The target is a bacterial acyltransferase, or possibly one domain of it.

Target sequence: MHGAILHVYNFRDLPNAGIQIGKDSLVGEYSVIRGQGGVKIGDRVYTSPYTQIIAVNHVFNDPAKPFVEQGITAEGIIIEDDVWLGAGAVITDGVTVGKGAVVAAGAVVTNDVPPHTVVGGVPARKLKDIDGSSMPDPKPQIYF

Starting minibinder sequence: HREALVRLEGEAVITVRAASGVDLTIRAKSAEIRQHADGSVTVRATLADTDEVREIELSKDDPPTLIVENN

All structures and binding effects here are computed rather than measured, and they may be mistaken.

## Candidate 1: H1R

Binder H1, in the N-terminal loop, hydrogen-bonds through its backbone to target D13. With H1R, the binder is predicted to perform about like the starting design, which remains the incumbent. R1 keeps the same bond, and its positive charge finds no salt bridge with the aspartate.

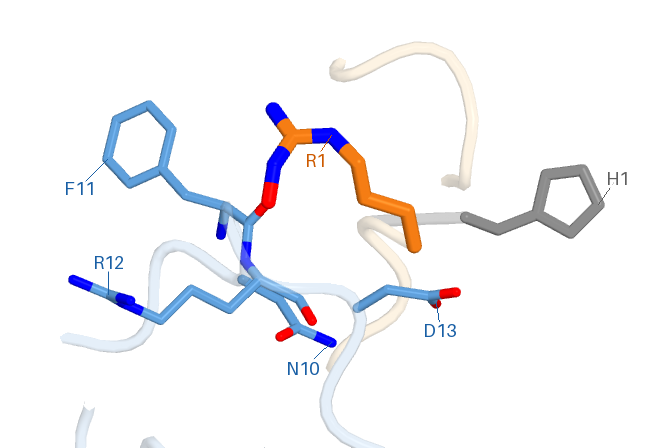
H1R near target N10, F11, R12 and D13, with the old side chain gray, the new one orange and target residues blue. The close-ups each come from a single predicted structure, whose polar contacts are dashed; a bond that most other predictions lack is treated as absent in the text.

## Candidate 2: A4S+V68Y

Binder A4, in strand 1, rests against target V8 and A17. Binder V68, in strand 6, pairs its backbone with target A4 and touches target L6. The swaps are predicted to stabilize binding, and the candidate becomes the incumbent.

S4 retains only the A17 contact. Y68 keeps the valine's contacts and also reaches target I21 and V27. The ring plausibly covers more of this hydrophobic patch, though this candidate alone cannot apportion the gain.

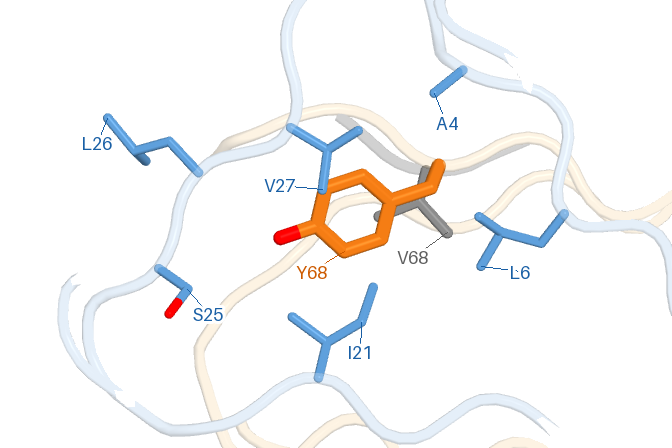
V68Y with target A4, L6, I21, S25, L26 and V27.

## Candidate 3: H1Y+L5N+R17V

In the incumbent, binder H1 only grazes target F11 and D13. Binder L5, in strand 1, pairs its backbone with target I19, and binder R17, in strand 2, lies against target M1. Predicted binding is looser, and the swaps are dropped.

Y1 gains contacts with target Y9, F11 and D13, N5 preserves the pairing, and V17 scarcely reaches M1. Reduced cover of M1 or asparagine's low strand propensity could be responsible, but neither is tested alone.

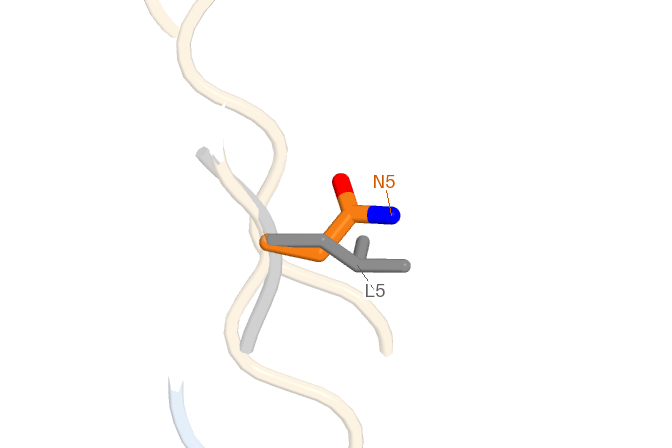
L5N, with no target residue near enough to be drawn.

## Candidate 4: H1N

Binder H1 still only brushes target F11 and D13. With H1N introduced, predicted affinity rises, and the swap is carried forward. N1 forms a backbone hydrogen bond to D13. A small polar residue may suit this loop, but histidine, arginine and tyrosine make that bond in earlier models, so it does not fully explain the gain.

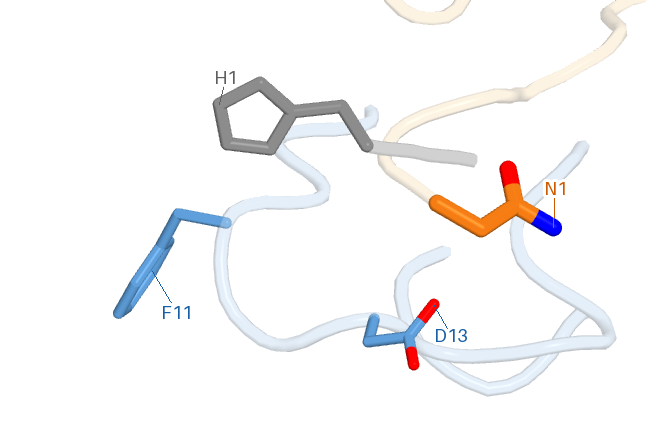
H1N beside target F11 and D13.

## Candidate 5: Y68V

Binder Y68 pairs with target A4 and covers target L6, I21 and V27. The Y68V mutant is expected to bind far less avidly than the incumbent and is set aside.

Valine keeps the pairing and L6 but loses I21 and V27. Elsewhere, binder R2 gains contact with target D13, and binder E9 loses a hydrogen bond to target Q20. This reversion isolates the tyrosine and suggests that its reach matters.

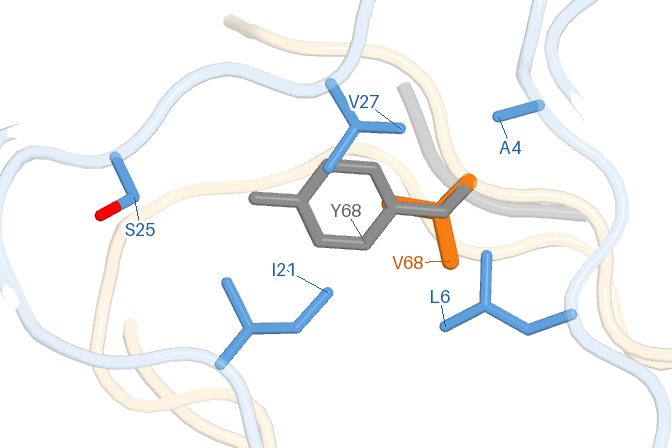
Y68V with target A4, L6, I21, S25 and V27.

## Candidate 6: E3K+I26V

Binder E3, in strand 1, makes a backbone hydrogen bond to target N10, while binder I26, in strand 3, has no lasting contact with the target. The candidate is predicted to underperform the incumbent by a wide margin, and neither swap is kept.

K3 forms a salt bridge with target D13 but gives up the N10 bond, and V26 remains off the interface. Binder S4 loses target V8 and A17, and binder V6 loses target I19, suggesting that strand 1 sits less snugly.

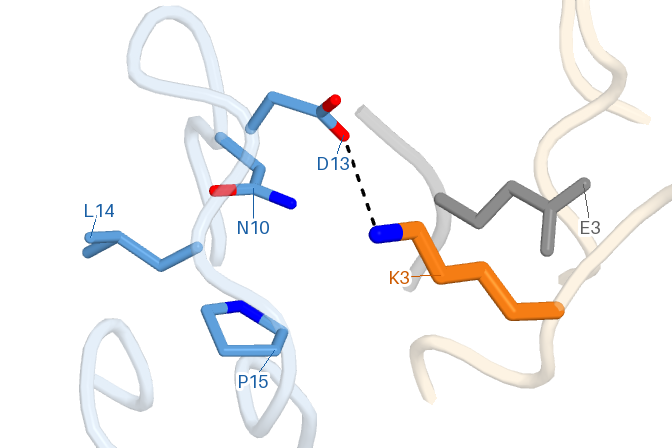
E3K with target N10, D13, L14 and P15, the earlier binder superimposed on the candidate's pose.

## Candidate 7: R2K+V6Y+R7I

Binder R2, in the N-terminal loop, lightly touches target N10 and F11. In strand 1, V6 contacts target I19, and R7 pairs its backbone with target I19 and I21. These swaps are predicted to be strongly destabilizing for binding and are discarded.

K2 meets target D13, and I7 adds target Q20 to its pairing. Y6 spreads over target L6, V8 and I19 and hydrogen-bonds to the V8 backbone. However, binder S4 loses target A17, and binder E9 loses its bond to Q20. The added bulk may displace the strand, though no single swap can be blamed.

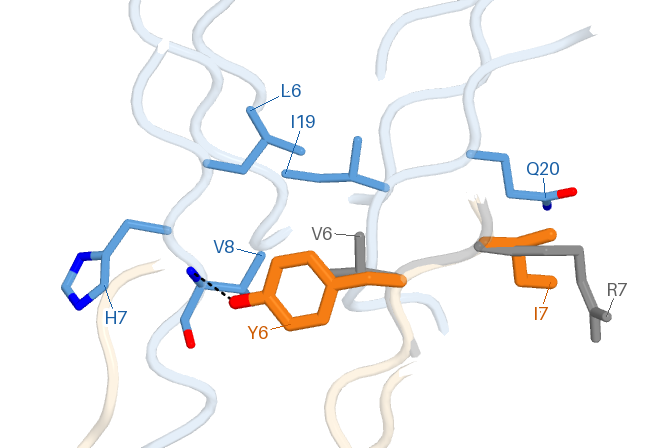
V6Y+R7I with target L6, H7, V8, I19 and Q20.

## Candidate 8: E3K

Binder E3, with its backbone bond to target N10, is now swapped alone. The model indicates looser binding, and the incumbent stands.

K3 bridges to target D13 and hydrogen-bonds to the backbone of target L14, while the N10 bond and the same S4 and V6 contacts vanish as in candidate 6. In this background, reaching D13 seems to pull strand 1 out of place. The penalty is smaller than before, so I26V probably carries a cost of its own.

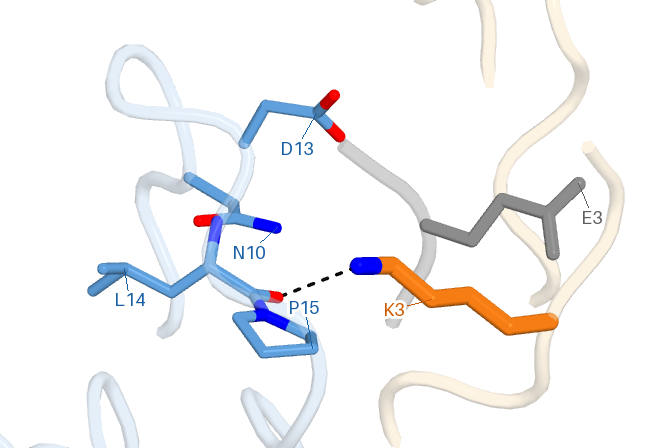
E3K and target N10, D13, L14 and P15, with the earlier binder overlaid on the candidate's pose.

## Candidate 9: Y68I

Binder Y68 spans target L6, I21 and V27 while pairing with target A4. With Y68I introduced, predicted affinity falls sharply, and the tyrosine stays. The model cannot place this binder reliably, so its contacts are unknown. Hydrophobicity alone appears insufficient at this position.

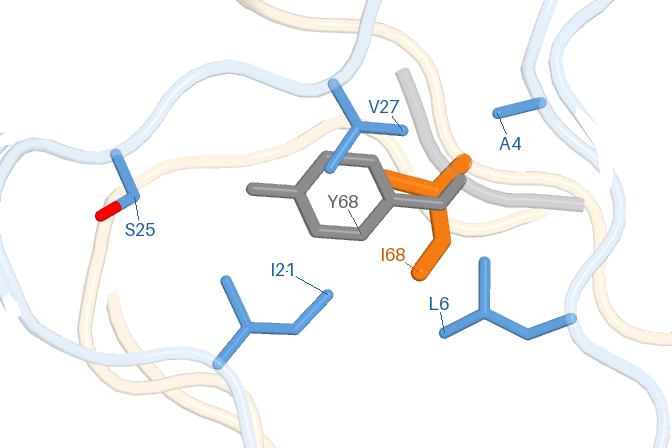
Y68I with target A4, L6, I21, S25 and V27.

## Candidate 10: I56L

Binder I56, in strand 5, makes no consistent contact with the target. The I56L mutant is expected to bind much as the incumbent does and is not adopted. L56 also stays clear of the target, although binder R2 settles against target F11. A conservative exchange away from the interface appears tolerated here.

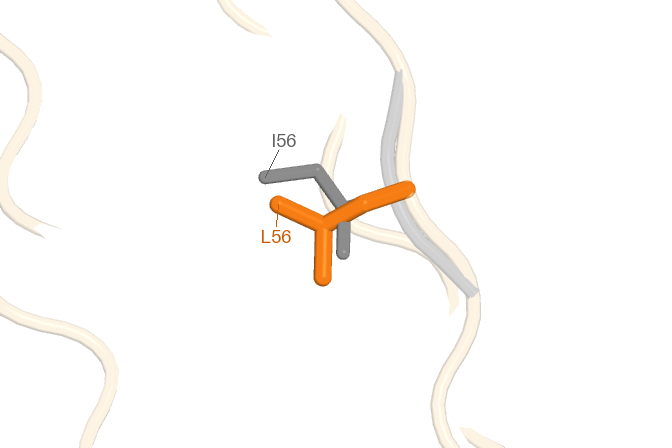
I56L, with no target residue within drawing range.

## Candidate 11: R7W

Binder R7 joins strand 1 to target I19 and I21 through backbone hydrogen bonds. With R7W, the binder is predicted to fall far short of the incumbent, which is retained. No dependable binding pose emerges. A bulky, rigid indole may disturb the strand pairing, but there are no contacts to confirm this.

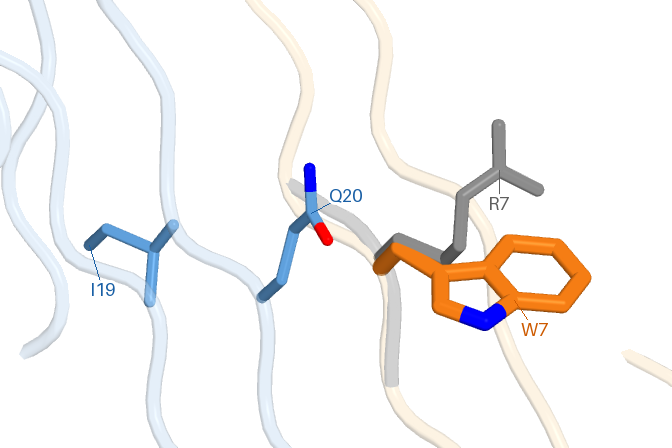
R7W beside target I19 and Q20.

## Candidate 12: I33Q

Binder I33, in strand 3, does not engage the target consistently. I33Q is predicted to stabilize binding and joins the incumbent.

Q33 only skims target V8, while binder R2 gains contact with target F11 and binder L8 with target L6. The benefit may come indirectly from better seating of strand 1, since the glutamine's own contact explains little.

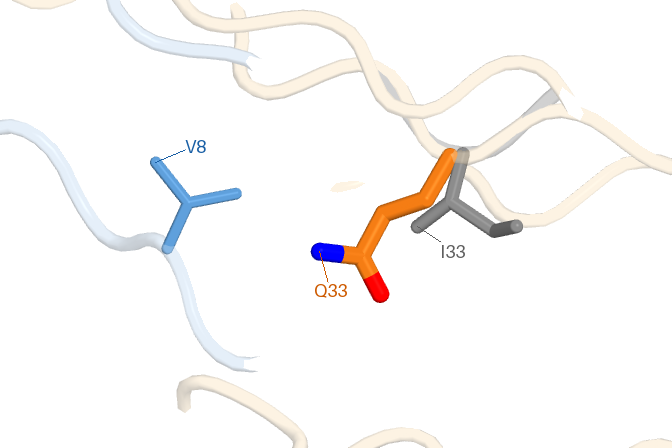
I33Q beside target V8.

## Candidate 13: L66A

Binder L66, in strand 6, pairs its backbone with target L6. L66A is modelled as binding far more loosely than the incumbent and is not kept. A66 preserves the pairing, so the contacts do not explain the loss. Leucine may support the binder's own fold and hold this strand in shape.

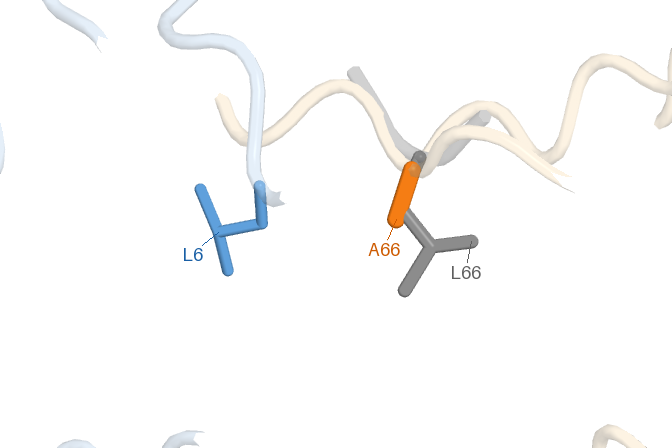
L66A beside target L6.

## Candidate 14: Y68I

Y68I is tested again, now alongside Q33, with binder Y68 still paired to target A4 and covering target L6, I21 and V27. Predicted affinity drops steeply, and the incumbent is unchanged.

I68 keeps A4, L6 and V27 but misses I21. Binder L5 gains target A17, yet binder N1, R2 and E3 lose their respective contacts with target D13, F11 and N10. Like valine, isoleucine seems too short to span the patch.

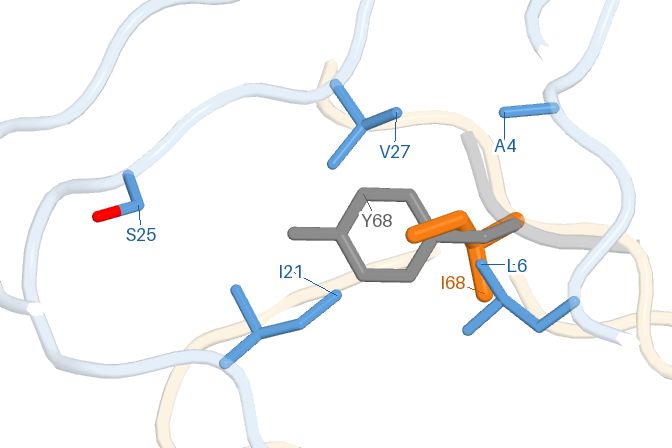
Y68I among target A4, L6, I21, S25 and V27.

## Candidate 15: Y68N

This swap puts an amide in place of the binder's Y68 ring, which lies over target L6, I21 and V27. The Y68N mutant is expected to bind much less avidly and is dropped. Its position on the target is too uncertain to assign contacts. A short polar side chain is probably a poor match for this hydrophobic surface.

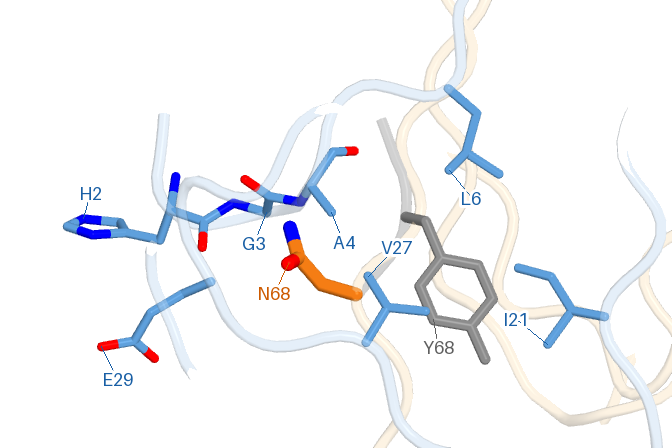
Y68N overlaid on the earlier design's pose, with target H2, G3, A4, L6, I21, V27 and E29.

## Candidate 16: S4A

Binder S4, in strand 1, sits against target A17. With S4A, the binder is predicted to perform far worse than the incumbent, so serine remains.

The alanine has no persistent target contact. Binder L5 picks up A17, while binder N1, R2 and E3 let go of target D13, F11 and N10. Serine may help position the N-terminal segment in this background, although no bond from its hydroxyl to the target is seen.

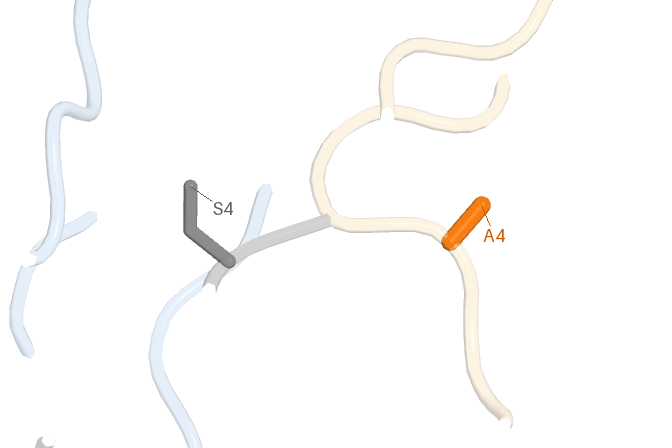
S4A, with the earlier binder overlaid on the candidate's pose and no target residue close enough to draw.

## Candidate 17: G39S

Binder G39, in strand 4, makes a backbone hydrogen bond to target Y9. G39S is predicted to be roughly neutral for binding and is not carried forward. S39 keeps that bond and adds nothing, as expected if the contact depends on the main chain.

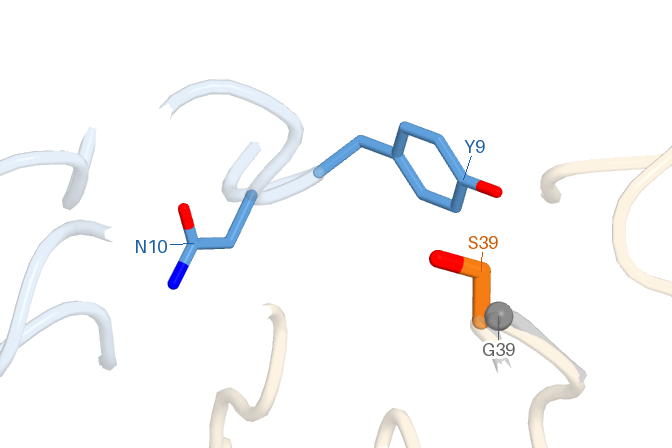
G39S with target Y9 and N10.

## Candidate 18: R2E+E3K+V22E

Binder R2 lies against target F11 and D13, and binder E3 bonds through its backbone to target N10. Binder V22, in a loop, has no sustained target contact. Predicted binding is tighter, and all three swaps enter the incumbent.

Neither E2 nor E22 engages the target, and binder N1 loses its bond to D13. K3 now forms the D13 salt bridge while keeping the N10 bond and resting against N10, unlike in candidates 6 and 8. Removing the neighboring arginine may ease its approach, but Q33 is also present now, and no swap can be credited individually.

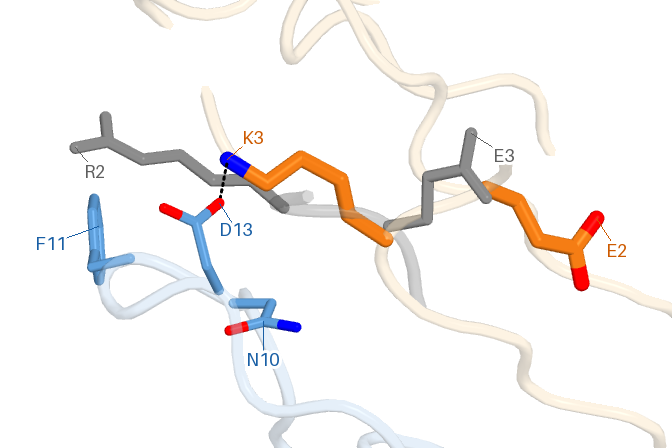
R2E+E3K with target N10, F11 and D13.

## The resulting design

Candidate 18 is the best design overall, carrying H1N+R2E+E3K+A4S+V22E+I33Q+V68Y. It is predicted to bind far better than the start, with a confidently modelled interface.

Final sequence: NEKSLVRLEGEAVITVRAASGEDLTIRAKSAEQRQHADGSVTVRATLADTDEVREIELSKDDPPTLIYENN

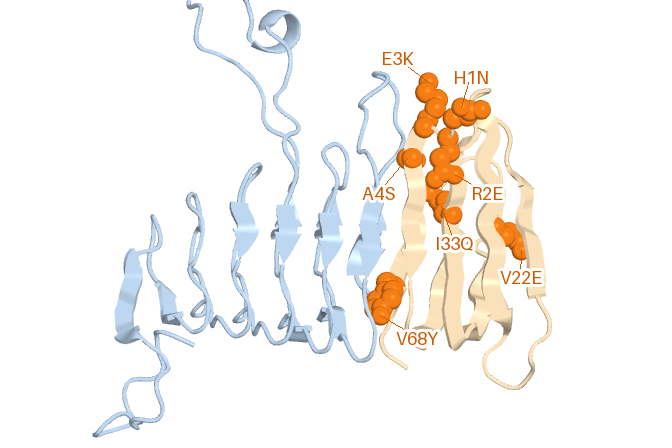
The whole final complex, with the target pale blue, the binder pale orange and side chains that differ from the start as orange spheres.

## What the target wants

The predictions favor a binder that pairs with the target through two strands. In strand 1, binder L5, R7 and E9 bond to the backbone of target A17, I19 and I21, while hydrophobic V6 and L8 cover target I19, I21 and L6. In strand 6, binder L66 and Y68 pair with target L6 and A4, and I67, E69 and N70 add contacts around target M1, G3, L26 and V27. Binder Q35, G39, V41 and P63 surround target Y9.

The clearest predicted preference is for a large side chain at binder position 68, where tyrosine spans target L6, I21 and V27 and valine, isoleucine and asparagine all fare far worse. The models also favor serine at 4, leucine at 66, glutamine at 33 and asparagine at 1, for reasons the contacts only partly reveal. Lysine at 3 is favored only in the final combination, where it reaches target D13 without giving up N10.

The predictions argue against tryptophan at 7, alanine at 4 or 66, and swaps that gain local contacts while unseating strand 1.